# Tuning a minibinder against an SRPBCC family protein

The target was an SRPBCC family protein from Myxococcota.

Target sequence: MRRCDISLELDCPPERFWQLYFDADFNRETFVDALGWEPPTILEFRSDEREIVRNLSARPRLDIPGKVAKLIGEQLGYREWGRFDRGRSEFVFRHRTNIFGERMKMSGRSSGEPLGEARMRWRTKIDIECSILGVGRLLERTVEQNIEKSYPVCARYWNRWLAAHPNAKSAS

Starting binder sequence: SLEDAFEDGMTAEERVEIVREFVENRSGLSAEDMVDMVQFLLLQGSSPEQPPDQRFNEDQIDYLIDVLKAYRAQ

A model of the two together, with the target as the first chain:
């Protein structure tokens, strides 16, 4: 098992961040425009005064040879099950990849700590466990490296977006 | 050990040789284990983000595809 602990600074307070994070259009922009992936599919979304529950399907866009893409590409991607607890201001999630099923498990939690009134620290802790023979530890390390690369990309995109929308209301 | 057979930083040729050893030794590995292992290796080694010496060439990709298909048919 591998554990990631990543902290990034965002140019908005936590309440505004979570409103944007769970806005469907903003979420789509993050996947497509920040990461360069296919648009996600929201499979379930429920929101009330206590929590937000969101299940989505995500499909990274990989630049791999066509003969590999034909063989494996339809199975690329993962499903996310997530819950945001409004009282705790905490997002808990788990992923399962389409290819590896239960042999590769990923779970995490994210929180936002205020840094004064206009900024926050976005902290995410992720557990990665892979039981695939021969490549389990290599895969765990590869996923860790991808997280360490992609999370800062998202944060930089979000901060650029926030700078371009200084008076933007919640994306609703 | 089997859990650590593939290390970060190995060359493409080193990884292909390990796959050949798994295929030839038939050490009681399930078809599902071989399919998962080869699928991950193909995805990683086919990425243009890999260093050139860790990226599979066309012949290595064709070999790994053949291995994958053979174990999927089991």
């Amino acid at each position: 098992m591998r554990r990631c602990d990543i902290s990034l600074e965002l140019d908005c307070p936590p309440e505004r961040f979570w409103q944007l994070y769970f806005d469907a259009d903003f979420n789509r922009e993050t996947f497509v425009d920040a990461l360069g992936w296919e648009p996600p599919t929201i499979l379930e979304f429920r929101s009330d005064e206590r929590e937000i529950v969101r299940n989505l399907s995500a499909r990274p866009r990989l630049d791999i040879p066509g003969k590999v893409a034909k063989l494996i590409g339809e199975q690329l991607g993962y499903r996310e099950w997530g819950r945001f607890d409004r009282g705790r201001s905490e997002f808990v999630f788990r992923h399962r990849t389409n290819i590896f099923g239960e042999r590769m498990k990923m779970s995490g939690r994210s929180s936002g700590e205020p840094l004064g009134e206009a900024r926050m620290r976005w902290r995410t802790k992720i557990d990665i466990e892979c039981s695939i023979l021969g490549v389990g530890r290599l895969l765990e390390r590869t996923v860790e490296q991808n997280i360490e690369k992609s999370y800062p990309v998202c944060a930089r995109y979000w901060n650029r977006w926030l700078a371009a929308h200084p008076n933007a209301k919640s994306a609703s | 050990s089997l859990e650590d057979a593939f290390e970060d930083g190995m060359t493409a040729e080193e990884r292909v040789e390990i796959v050949r050893e798994f295929v030839e030794n038939r050490s009681g590995l399930s078809a599902e284990d071989m399919v998962d292992m080869v699928q991950f290796l193909l995805l990683q080694g086919s990425s243009p983000e890999q260093p050139p010496d860790q990226r599979f060439n066309e012949d290595q990709i064709d070999y790994l595809i053949d291995v994958l298909k053979a174990y999927r048919a089991q």

Every verdict on binding came from a predicted interface score, and the structures too were computed rather than measured.

## Helix 2 and its flanking contacts

The first variant, carrying binder mutations F6L and F40Y, underperformed the starting design in silico. Tyr40 kept the old ring's contacts with target Val135, Leu138, Leu139 and Thr142, and added a hydrogen bond to Thr142. In the binder's N-terminal loop, Leu6 still touched target Val135 but lost the backbone hydrogen bond to Gly134. A looser loop or a hydroxyl in greasy surroundings could have been responsible. The starting design remained the reference.

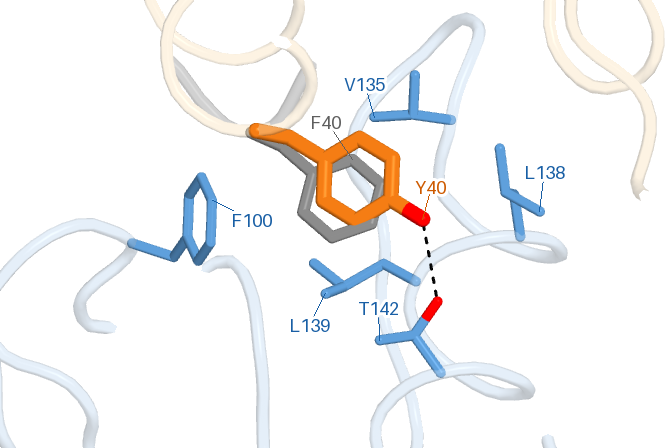
F40Y beside target Val135, Leu138, Leu139 and Thr142, with the old side chain gray, the new one orange and target residues blue. The close-ups each come from a single predicted structure, whose polar contacts are dashed; some don't hold up in repeat predictions, and the text doesn't count them.

E32D with R72F was far inferior by the score. The shorter Asp32 in helix 2 lost the salt bridge to target Arg103. In helix 3, Arg72 had rested against target Leu71 and hydrogen-bonded to its backbone, while Phe72 found no lasting contact. The whole binder also shifted, so the cause may not have been local.

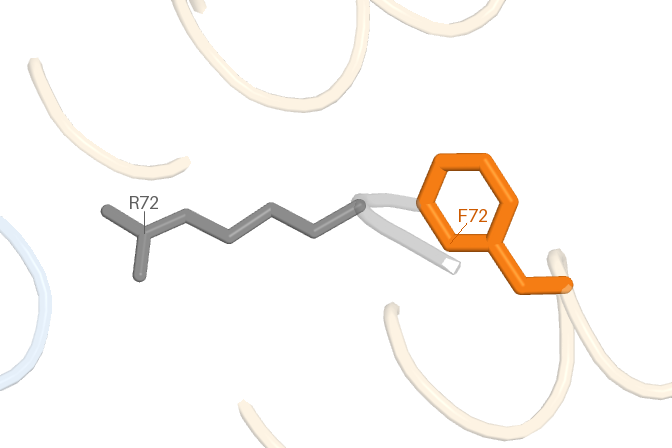
R72F, with the old binder superimposed on the new pose and no target residue near enough to draw.

D36Y and S46H, both in helix 2, left the prediction about level. Tyr36 gave up the salt bridge to target Arg103 but reached Ile99, and binder Asp33 picked up the arginine. His46 kept target Pro65 and exchanged Ile64 for Val68. Gains and losses may have cancelled, and neither mutation was kept.

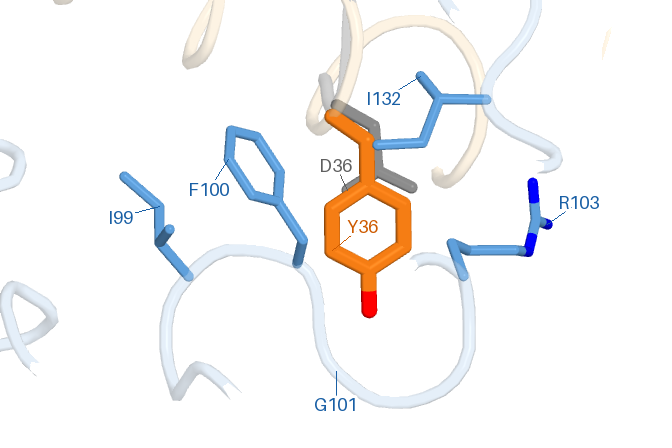
D36Y among target Ile99, Phe100, Arg103 and Ile132.

For L42A with L43Q, the predicted effect was strongly negative. No reliable placement of the binder emerged, so there were no new contacts to inspect. In the reference, these helix 2 leucines had together covered target Val68, Ile72 and Leu76. Shrinking one and making the other polar probably removed an important hydrophobic anchor.

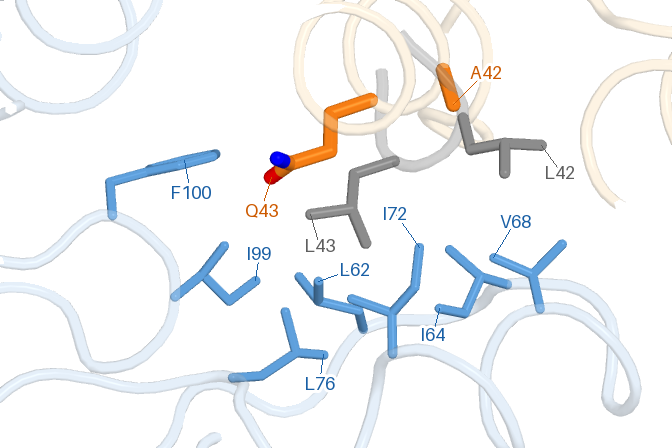
L42A and L43Q superimposed on the earlier pose, near target Val68, Ile72 and Leu76.

Pairing E7L with I65V was expected to hurt. Binder Glu7 had only grazed target Leu138, whereas Leu7 took over Phe6's backbone bond to target Gly134 and its contact with Val135. The loop thus seemed to trade one grip for another. In helix 3, the smaller Val65 held target Leu71 but no longer reached Lys67.

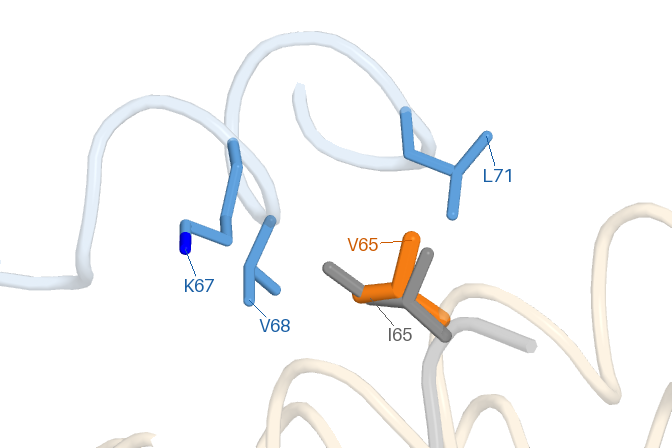
I65V facing target Lys67, Val68 and Leu71.

## Around the target's arginines and Lys67

D8E with R72M outperformed the reference in silico. In the binder loop, Glu8 kept the salt bridge to target Arg141 and added a hydrogen bond to Gln145, plausibly through the reach of its extra methylene. Binder Met72 lost the arginine's hydrogen bond to target Leu71 and only brushed that surface, so the bond appeared dispensable here. Both mutations entered the reference.

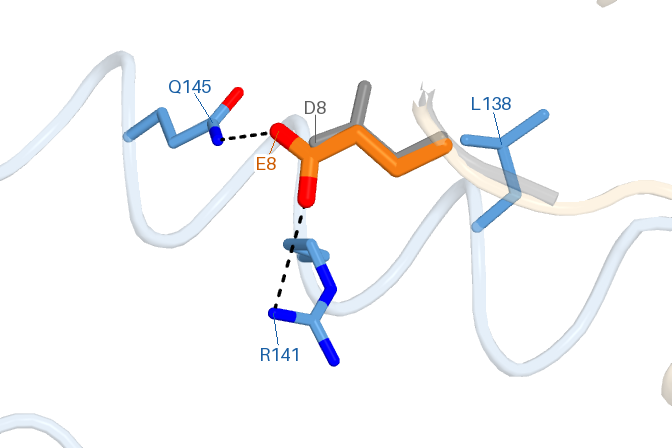
D8E near target Leu138, Arg141 and Gln145.

Next came D36L and S47N, whose predicted effect was positive. Binder Leu36 lay against target Ile99, Phe100 and Arg103, while binder Asp33 formed a salt bridge to that arginine in place of Asp36. This arrangement may have suited a largely nonpolar patch while keeping its charge paired. Binder Asn47 lost the serine's faint contact with target Asp63. Both mutations were carried forward, their separate contributions unknown.

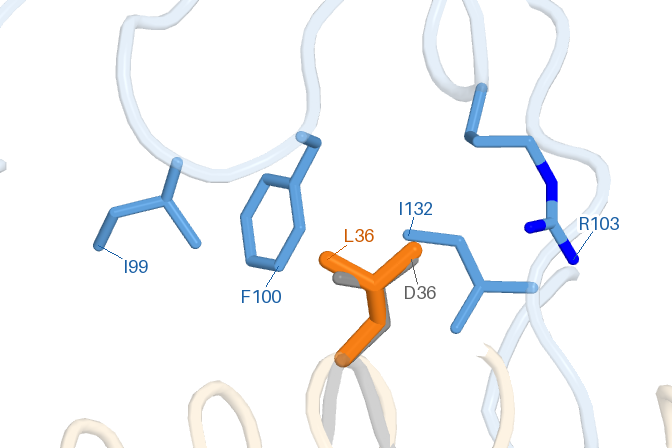
D36L beside target Ile99, Phe100, Arg103 and Ile132.

The E32Q and E58F variant underperformed by a wide margin in silico. Two salt bridges disappeared, from binder Glu32 to target Arg103 and from Glu58 in binder helix 3 to target Lys67. Phe58 settled against target Pro65 instead. The binder's N-terminal loop also rearranged its contacts, so the lost charges may have been only part of the explanation.

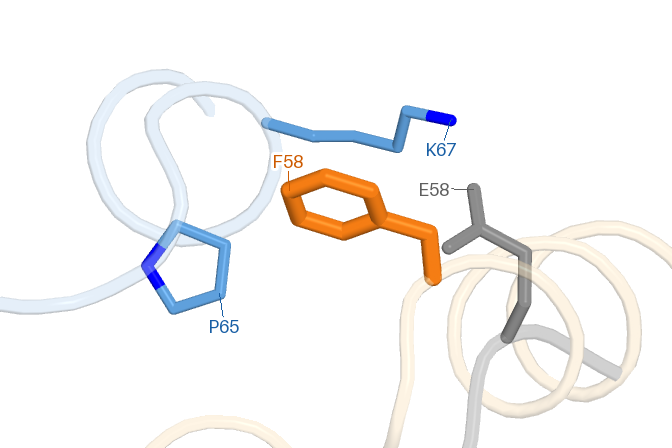
E58F with target Pro65 and Lys67.

Combining F6L with E32K gave a design inferior by the score. Binder Leu6 retained the phenylalanine's contacts with target Gly134 and Val135, but Lys32 could not form a salt bridge with target Arg103. Elsewhere, binder Phe22 and Met37 came away from target Leu133. Both variants containing F6L had now fallen short, which cast suspicion on it without isolating it.

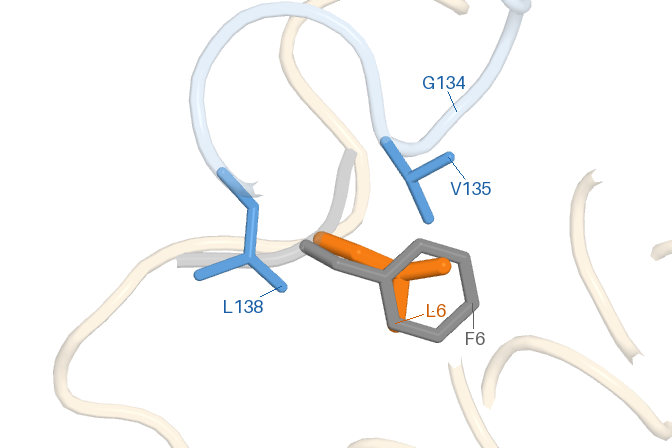
F6L next to target Gly134, Val135 and Leu138.

E8D with L36E had a negative predicted effect. Binder Asp8 still paired with target Arg141 but lost Gln145. Binder Glu36 gained a salt bridge to target Arg103 and kept Phe100 while losing Ile99. The result fitted a preference for length at position 8 and nonpolar surface at 36, and showed that adding a salt bridge need not improve a prediction.

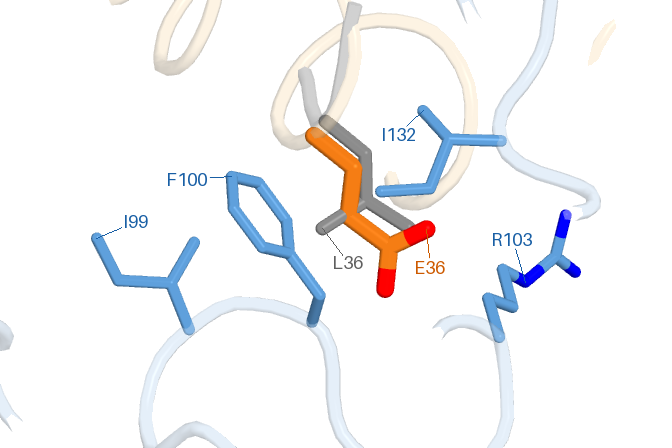
L36E among target Ile99, Phe100, Arg103 and Ile132.

## Along the target's Leu133 loop

E3W and A5E in the binder's N-terminal loop made no appreciable difference in silico. Trp3 added contacts with target Ser131, Ile132 and Leu133, and the backbone bonds from positions 3 and 5 to target Gly136 and Gly134 persisted. The contacts did not explain why the extra packing brought no net gain, and the reference stood.

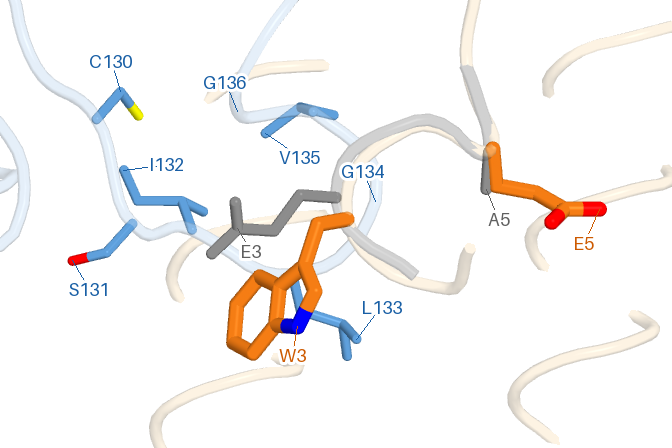
E3W and A5E along the target stretch from Cys130 to Gly136.

L29V with E32K also tied with the reference by the score. Binder Val29 touched target Leu133 as the leucine had, while Lys32 replaced a salt bridge with a like charge near target Arg103. That bridge seemed expendable in this setting, perhaps because binder Asp33 could serve the same arginine. Neither mutation was retained.

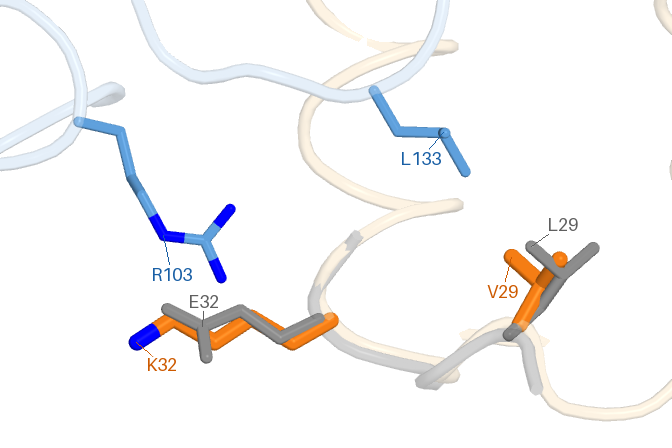
L29V and E32K with target Leu133 and Arg103.

The predicted effect of L2Y with D4N was roughly neutral. Binder Tyr2 preserved the contact with target Leu133 and the backbone bond to Gly134. Binder Asn4 stayed against target Arg137 without the salt bridge. Such tolerance suggested that this stretch relied largely on its backbone. The reference was unchanged.

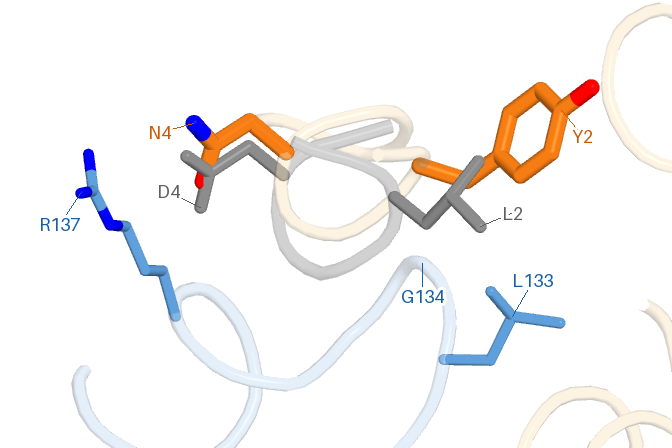
L2Y and D4N near target Leu133, Gly134 and Arg137.

Together, E32K and L41A were expected to hurt. The salt bridge to target Arg103 vanished again, and Ala41 in binder helix 2 lost the leucine's contact with target Val135. Since E32K had been tolerated alongside L29V, the missing hydrophobic packing was the likelier cause, although L41A was never tried alone.

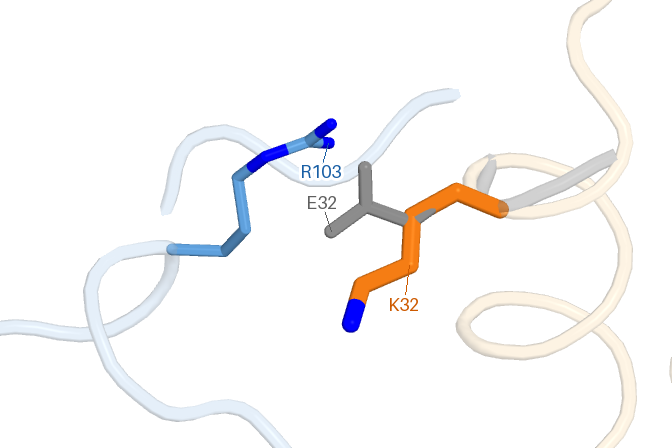
E32K opposite target Arg103.

## Helix 2 against the target's helices

E8D with L42R proved far inferior by the score. The complex could not be modelled with confidence. In the reference, binder Glu8 had engaged target Arg141 and Gln145, and binder Leu42 had sat against target Val68. Earlier designs had docked with Asp8, so a charged arginine on that nonpolar surface was the stronger suspect.

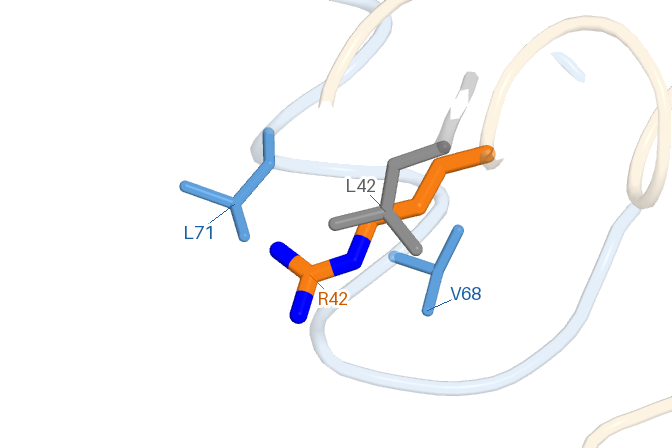
L42R beside target Val68 and Leu71.

A5V with Q44Y was superior by the score. Binder Val5 kept its backbone bond to target Gly134 and now also nestled against that residue. In helix 2, Tyr44 traded the glutamine's hydrogen bond to target Thr142 for contact with Leu138. Added nonpolar packing at either site could have explained the gain, and both mutations were kept.

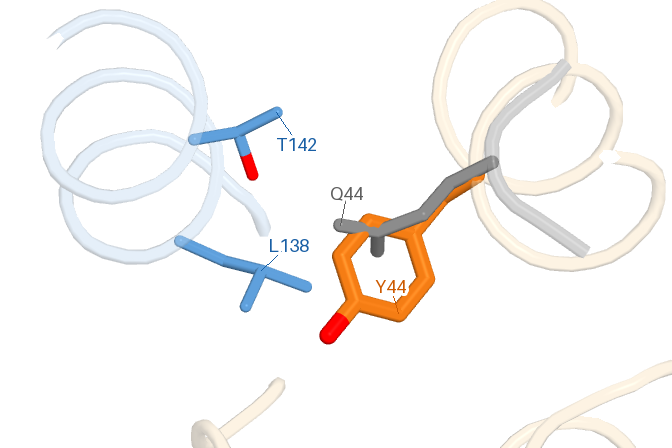
Q44Y with target Leu138 and Thr142.

## The whole interface

The best design carried A5V, D8E, D36L, Q44Y, S47N and R72M. It far outperformed the start in silico, with a confidently predicted interface.

Final binder sequence: SLEDVFEEGMTAEERVEIVREFVENRSGLSAEDMVLMVQFLLLYGSNPEQPPDQRFNEDQIDYLIDVLKAYMAQ

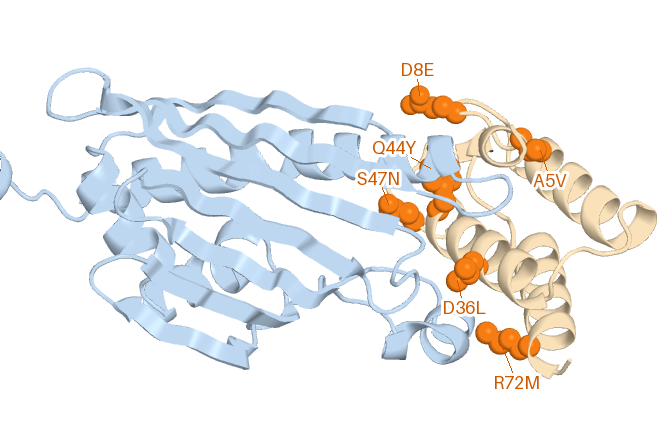
The final complex, with the target pale blue, the binder pale orange and side chains that differ from the start as orange spheres.

The predictions favored a hydrophobic face on binder helix 2. Phe40, Leu41 and Tyr44 covered the target patch around Val135 and Leu138, while binder Leu42 and Leu43 met target Val68, Ile72 and Leu76. At binder position 36, designs with leucine fared better than those with an acid, with Asp33 pairing with target Arg103.

They also favored an N-terminal binder loop hydrogen-bonded to the backbone of target Gly134, Gly136 and Arg137. Binder positions 2 to 5 accepted varied side chains, whereas phenylalanine at 6 and glutamate at 8 looked preferable. In helix 3, binder Glu58 and Glu-like Asp62 supplied acids for target Lys67, and binder Ile65 and Leu68 supplied nonpolar cover for target Leu71.

Because mutations came in pairs, each single-position preference remained an inference. The predictions argued most strongly against small, polar or charged replacements for the binder's Leu42 and Leu43 pair, against removing the acids at 32 and 58 together, and against combining Asp32 with Phe72. They also discouraged trimming the nonpolar side chains at binder positions 6, 41 and 65.